User: The target is the molybdopterin synthase sulfur carrier subunit from Chloroflexota.

Target sequence: MHVEVRVFATLRRHLPDLGIGEAHVLEVGAGTTLAAIRDGLGLPPEEVKVVIRNHSQADWDDMVEEGDRIAFVPAVAGG

Starting antibody Fv: VH: EVQLVESGGGLVQPGGSLRLSCAASGFTLSGDRMHWVRQATGKGLEWVSGILGENIFIYPDSVKGRFTISRENAKNSLYLQMNSLRAGDTAVYYCARAERDDDGTTWTLRVWGQGTTVTVSS VL: DIQMTQSPSTLSASVGDRVTITCRASQSIDDDLAWYQQKPGKAPKLLIYKASTLESGVPSRFSGSGSGTEFTLTISSLQPDDFATYYCKQDNLPYTFGQGTKVEIK

Folding the sequences together gives this model.
């Protein structure tokens, strides 16, 4: 199945091996969770504050569906 | 020691199908980044598929829709299902493992198998 | 896709020669570049990663330099074991390779 992934702000530094861009269309297997996508992309869990799925905050254990639009949003930098 | 051993190559007619296997030893394939790279005789190297972590699959346009990469964790093995084969798919196919460098930002193909030969010919 | 162009395609050299191979990327890849050596019938072997870092076990006569779009692999004093084909690869997905540089005995 295919999902569209966006990675905002400072999280982009973890994606040099996926190329530089605003959004990436990824093919993912059935039963893939939002956490599995985060981990497969190499995004450290402690740097990702929330995941947005189709304009709503989602749970890391939620499974993706065909055509989902996913955004990884960084933790607020505060030291 | 980390090793990758490919198998399943052979002669196939245009339009046919073939499944390549890559047996991994010395590391657990689950959660890793694995790739297939091919090389036609006397030609350069061409990346043809990757699996990132557990379930992210990537393909170049040249094979998208025809090739499917997959993994079987119980057998610690990577597969490439190749359908609708063409003469231009004739190559040695290598299985390769990407490893993250020390700064954690770049993945480099460090471990390669010996390759398996696919010939697509009438 | 990022295109990688190597030059020369073939070079003839003698043992002891200094050999330089260049690789150009179609857009900036910072230092995300690797160099591989391949001998006939064998898989590629990693020599250099991150443009200039020598892989463990690779002889110090190999060195890499460059960033952005222009990169070089240098063999300071060519040895008999170094006659092979060399490839650059940019490390952003989708991975792309240069077309290769064959180093032949003169």
């Amino acid at each position: 199945m295919h999902v569209e992934v966006r990675v905002f702000a400072t999280l982009r530094r973890h994606l040099p091996d996926l190329g530089i861009g605003e959004a990436h269309v990824l093919e993912v297997g059935a039963g893939t969770t939002l956490a599995a996508i985060r981990d497969g992309l190499g995004l450290p869990p402690e740097e990702v504050k929330v995941v947005i799925r189709n304009h709503s905050q989602a749970d890391w254990d939620d499974m993706v569906e065909e055509g989902d639009r996913i955004a990884f949003v960084p933790a607020v930098a505060g030291g | 020691e980390v090793q990758l051993v490919e198998s399943g190559g052979g002669l196939v007619q245009p339009g046919g199908s073939l499944r390549l296997s890559c047996a991994a030893s010395g590391f657990t394939l689950s959660g890793d980044r694995m790739h297939w790279v091919r090389q036609a005789t006397g030609k350069g190297l061409e990346w043809v598929s990757g699996i990132l972590g557990e379930n992210i699959f990537i393909y170049p346009d040249s094979v998208k829709g025809r090739f499917t990469i997959s993994r079987e964790n119980a057998k610690n093995s990577l597969y490439l299902q190749m359908n609708s084969l063409r003469a231009g798919d004739t190559a040695v196919y290598y299985c390769a493992r990407a490893e993250r460098d020390d700064d954690g930002t770049t993945w480099t193909l460090r471990v390669w198998g010996q390759g398996t030969t696919v010939t697509v010919s009438s | 896709d990022i295109q990688m162009t190597q030059s020369p395609s073939t070079l003839s050299a003698s043992v002891g020669d200094r050999v330089t191979i260049t690789c150009r990327a179609s857009q900036s890849i910072d230092d995300d570049l690797a160099w591989y050596q391949q001998k006939p019938g064998k898989a590629p072997k990693l020599l250099i990663y991150k443009a200039s870092t020598l892989e463990s076990g690779v002889p110090s006569r190999f060195s890499g330099s460059g960033s952005g779009t222009e990169f070089t692999l240098t063999i300071s004093s060519l040895q008999p074991d170094d006659f092979a084909t060399y490839y650059c690869k940019q490390d952003n997905l989708p991975y792309t390779f240069g077309q290769g540089t064959k180093v032949e005995i003169k």

Reply: All structures and outcomes here are computed predictions, with no experimental check.

User: Numbering each chain sequentially, with H: for heavy, L: for light and no prefix for the target, the first mutation is H:R100L. This CDR-H3 arginine hydrogen-bonds to the G42 backbone. What happens?

Reply: Predicted binding is reduced, and the variant has no reliable pose. Leucine's side chain cannot donate a hydrogen bond, which may explain the loss.

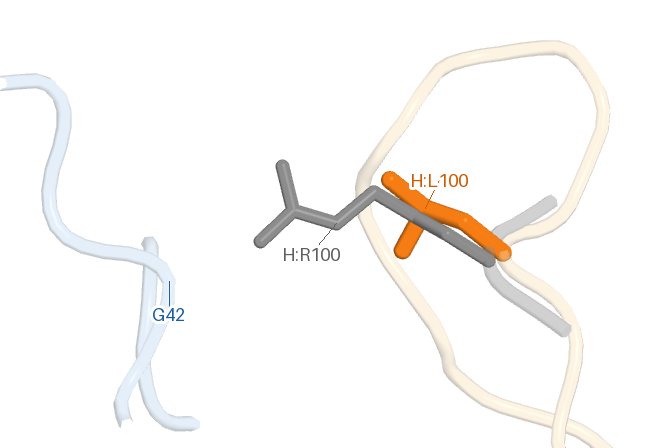
H:R100L near G42, with the old side chain gray, the new one orange and the target blue. Each close-up shows one of several predicted models, with close polar atoms joined by dashes; the text counts only contacts that most of the models share.

User: What about H:R100Y, at the same contact with G42?

Reply: It comes out far behind in the prediction. Its placement is uncertain, but tyrosine probably cannot reproduce arginine's flexible reach and charged tip.

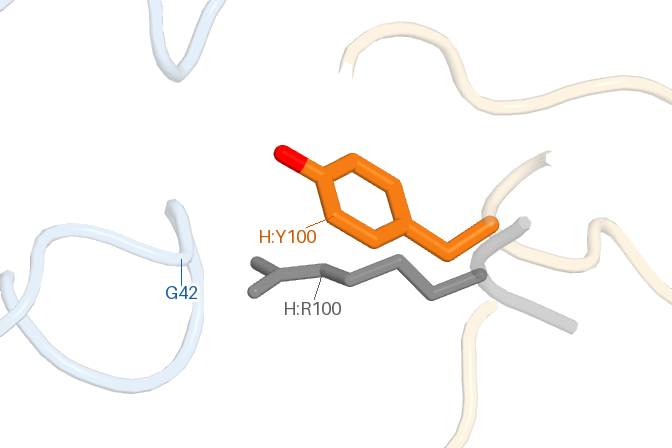
H:R100Y beside target G42.

User: In CDR-L3, L:L93 rests against D17 and L18 and shares a backbone hydrogen bond with D17. How does L:L93V fare?

Reply: The modelled interaction gets weaker, with no dependable pose. Valine is still hydrophobic, but may be too short to fill leucine's place.

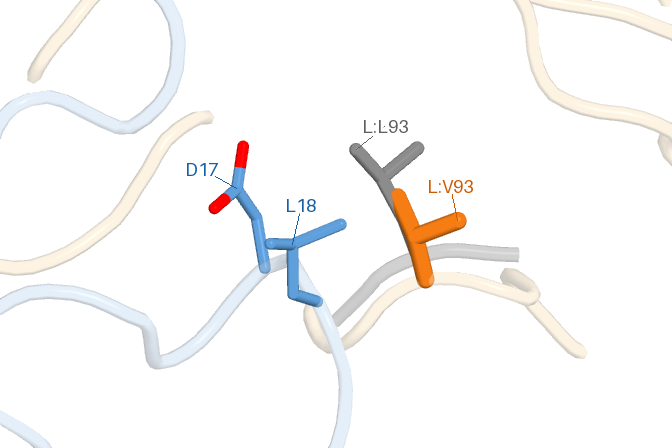
L:L93V with target D17 and L18.

User: And L:L93R, putting a positive charge by D17 and L18?

Reply: The predicted effect is negative. The new contacts are unresolved, though any attraction to D17 seems not to repay the loss of leucine's nonpolar packing.

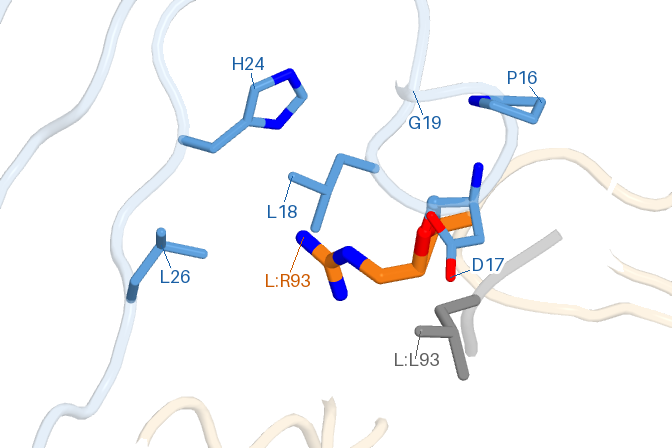
L:L93R with target residues including D17, L18 and H24.

User: H:Y59 in CDR-H2 only grazes E27. What does H:Y59W do?

Reply: It is predicted to destabilize the complex greatly, leaving no trustworthy pose. So faint a contact does not explain so large a loss; perhaps the bigger ring fits poorly.

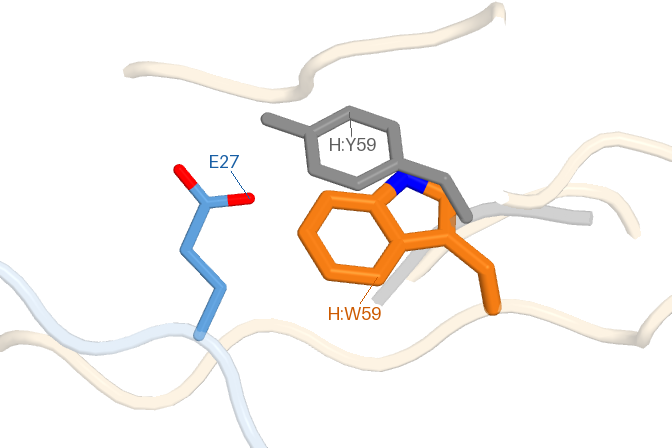
H:Y59W next to target E27.

User: H:I56, also in CDR-H2, nestles among L26, I37, G40 and L41. What follows from H:I56K?

Reply: Predicted binding is sharply reduced. Lysine cannot be placed reliably, but burying its charge in this hydrophobic patch is likely to be costly.

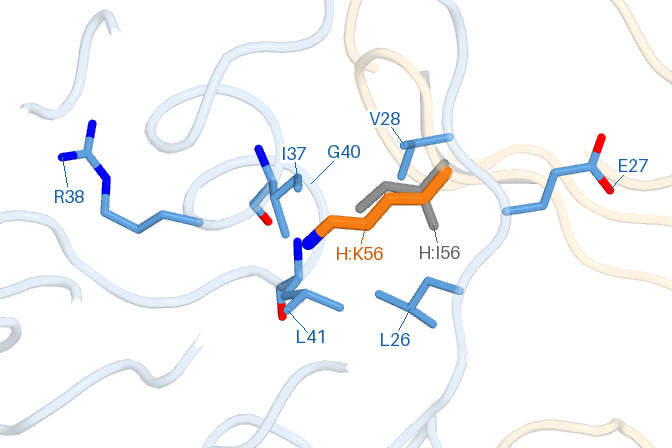
H:I56K laid onto the earlier pose, near L26, I37, G40 and L41.

User: Does the opposite charge, H:I56E, behave differently in that patch?

Reply: It too comes out far behind in the prediction, without a settled pose. Losses with both charges suggest that the patch needs a nonpolar partner.

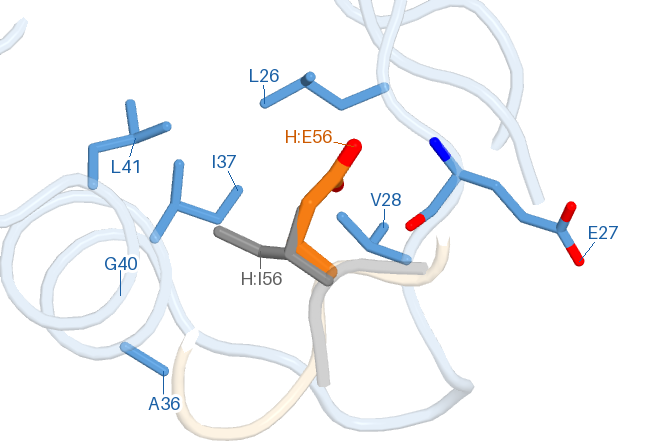
H:I56E overlaid on the earlier pose, among L26, I37, G40 and L41.

User: Returning to the light contact with E27, what about H:Y59I?

Reply: The modelled interaction gets much weaker, and no clear geometry emerges to explain it. With both larger and smaller replacements losing, tyrosine's particular shape or hydroxyl may matter.

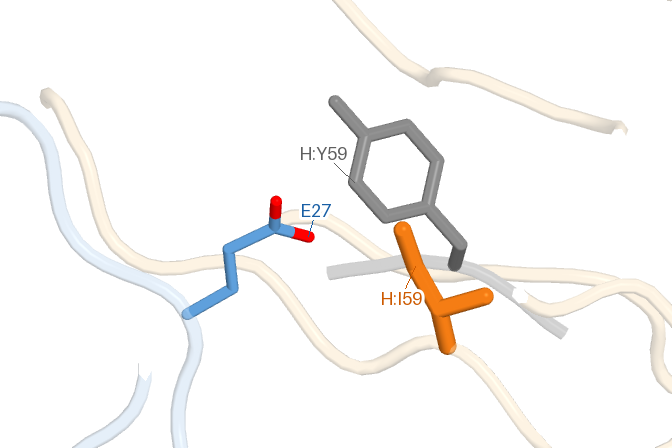
H:Y59I beside target E27.

User: H:R100S puts a small polar residue where arginine bonds to G42. What is the result?

Reply: The predicted effect is strongly negative, and the pose is uncertain. Serine is probably too short, and like leucine and tyrosine it lacks the positive charge.

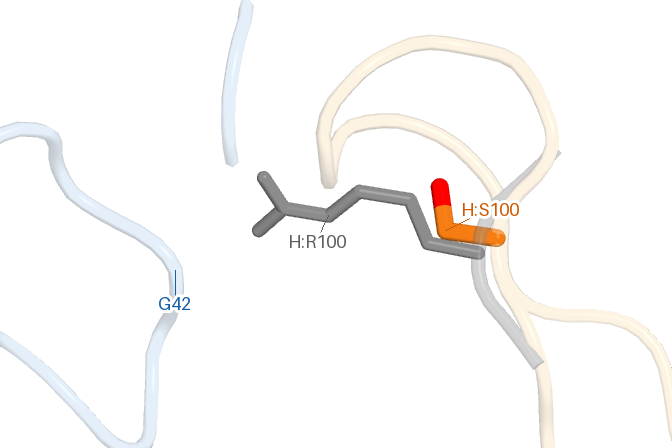
H:R100S laid onto the earlier pose, near G42.

User: How about L:L93P, at the backbone pairing with D17 and the contact with L18?

Reply: Predicted binding is greatly reduced, with no reliable arrangement. Proline gives up leucine's side chain and also the backbone NH, so it may disrupt both packing and pairing.

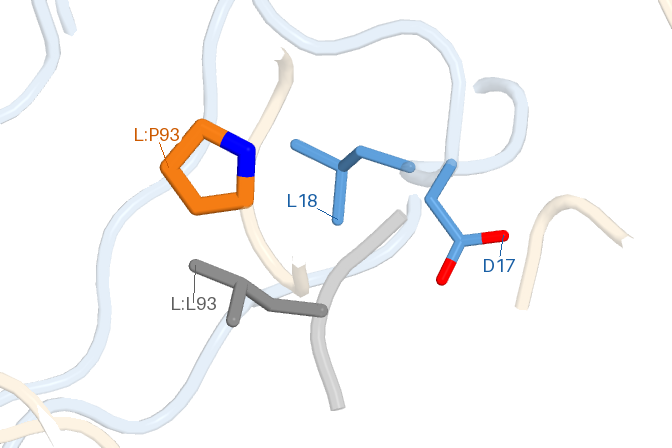
L:L93P alongside target D17 and L18.

User: H:N55 in CDR-H2 touches T32 and pairs with G29 through the backbone. What does H:N55H do?

Reply: It is predicted to destabilize the complex, so the starting antibody remains the working design. Histidine's contacts are unclear; its ring may suit this loop less well than the compact asparagine.

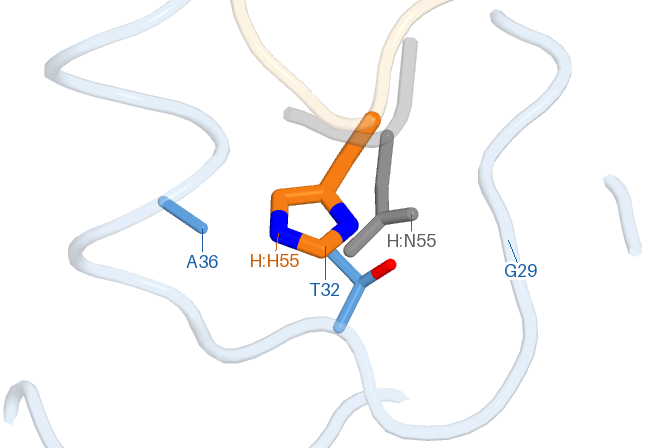
H:N55H with target G29, T32 and A36.

User: In the same loop, H:G53 just brushes G40. How does H:G53A turn out?

Reply: Predicted binding is greatly improved, and the mutation enters the working design. Alanine sits against G40. H:R33 in CDR-H1 gains packing on its salt-bridge partner D17, H:R100 bonds to the H14 backbone, and H:W107 meets P16. Meanwhile, H:R33 loses its hydrogen bonds to the G40 and L41 backbones, and H:F57 its contact with G29. The added methyl plausibly fills a small gap and steadies the loop, letting the interface settle differently.

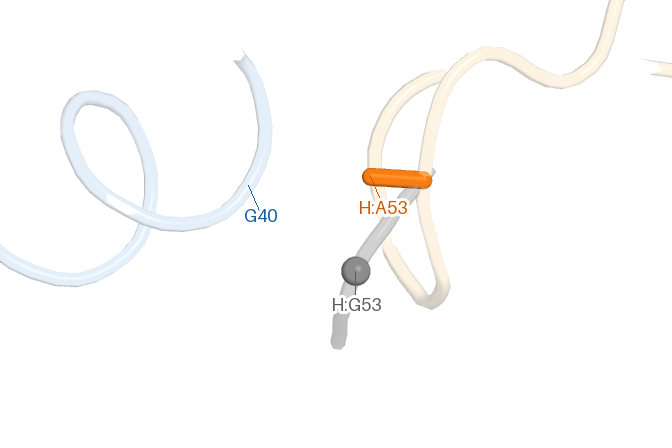
H:G53A next to target G40.

User: L:D91 in CDR-L3 makes only glancing contact with P16 and D17. What happens when L:D91H is added?

Reply: It comes out far behind the working design in the prediction. Histidine leans on D17 and H:Y59 gains a hydrogen bond to E27, but the contacts just gained by H:R33, H:R100 and H:W107 disappear. The ring may nudge this target loop out of position.

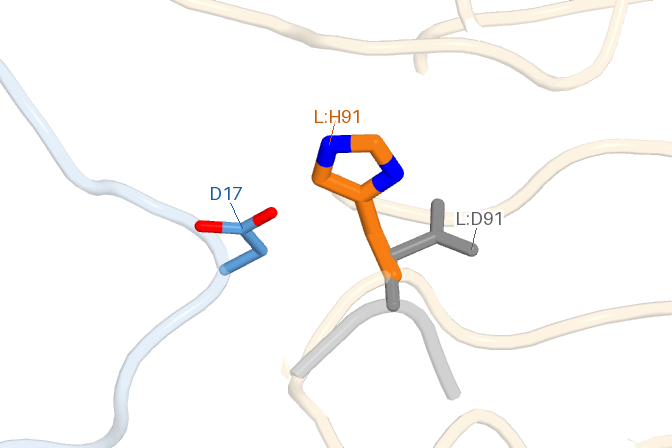
L:D91H beside target D17.

User: H:T105 in CDR-H3 skims P16. What about H:T105R?

Reply: The modelled interaction gets weaker, so threonine stays. Arginine reaches R13 and H14, and H:R33 regains its bond to L41. However, H:R33 loses packing on D17, H:I56 leaves L41, and H:R100 loses its bond to H14. These losses, perhaps with repulsion from R13, appear to outweigh the gains.

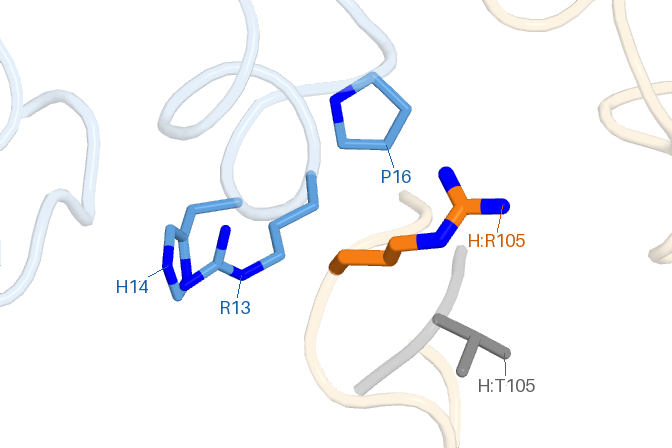
H:T105R near R13, H14 and P16, with the old binder laid onto the new pose.

User: H:W107, also in CDR-H3, lies against P16 and D17. How does the round with H:W107L go?

Reply: It is predicted to stabilize the complex and joins H:G53A in the working design. Leucine keeps both contacts, while H:R33 recovers its hydrogen bond to the L41 backbone. A smaller hydrophobic side chain may cover the proline while giving its neighbors more room.

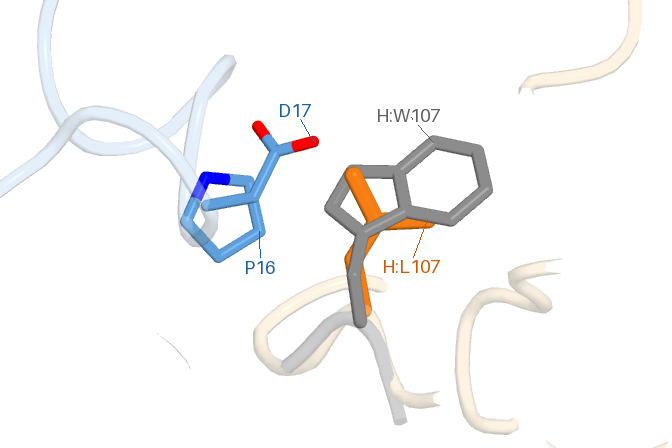
H:W107L with target P16 and D17.

User: L:N92 in CDR-L3 now contacts I20. What does L:N92L do?

Reply: Predicted binding is reduced, so asparagine stays. Leucine lies against D17 instead, and the bond from H:R33 to L41 is lost. Setting a nonpolar group beside a charged aspartate is probably a poor exchange.

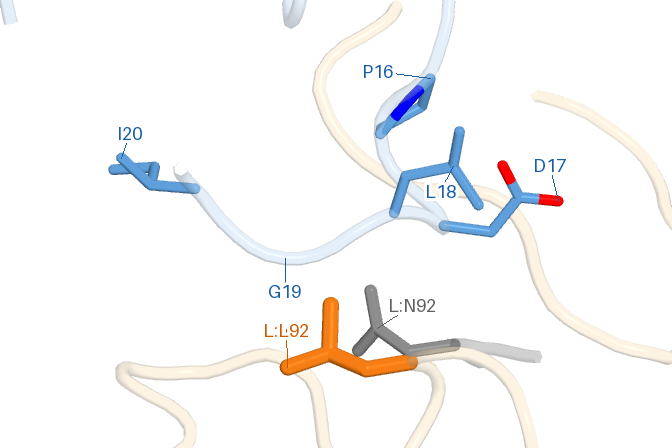
L:N92L by the target loop from P16 to I20.

User: Which design is best overall?

Reply: The one carrying H:G53A and H:W107L. It comes out far ahead of the start in the prediction, with moderate confidence in its interface.

Its sequence: VH: EVQLVESGGGLVQPGGSLRLSCAASGFTLSGDRMHWVRQATGKGLEWVSGILAENIFIYPDSVKGRFTISRENAKNSLYLQMNSLRAGDTAVYYCARAERDDDGTTLTLRVWGQGTTVTVSS VL: DIQMTQSPSTLSASVGDRVTITCRASQSIDDDLAWYQQKPGKAPKLLIYKASTLESGVPSRFSGSGSGTEFTLTISSLQPDDFATYYCKQDNLPYTFGQGTKVEIK

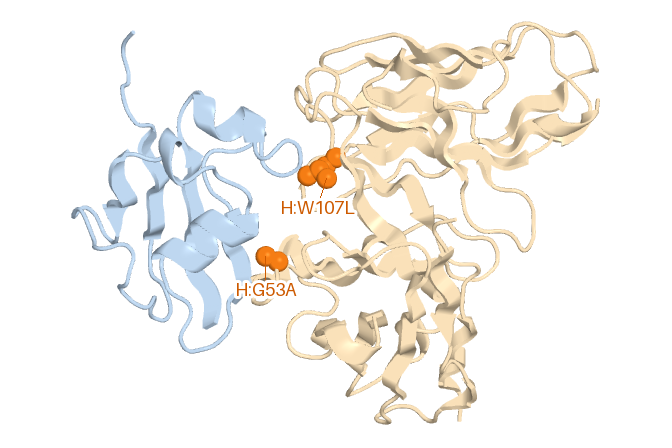
The whole complex, with the target pale blue, the binder pale orange and the side chains from H:G53A and H:W107L as orange spheres.

User: What does this target want from a binder?

Reply: The predictions favor a CDR-H2 with hydrophobic H:I56 against L26, I37 and L41, and small H:A53 against G40. H:N55 and H:F57 pair through their backbones with G29 and E27, and tyrosine is preferred at H:59.

Around P16 to L18, they favor leucines at H:107 and L:93, with a backbone hydrogen bond from L:L93 to D17. H:R33 supplies a salt bridge to D17, and the long, positive H:R100 reaches the target backbone at H14.

They disfavor charge at H:56, proline, valine or arginine at L:93, and uncharged replacements for H:R100. Bulkier residues also fare worse where tried at H:55, H:105, L:91 and L:92, even when they make new contacts.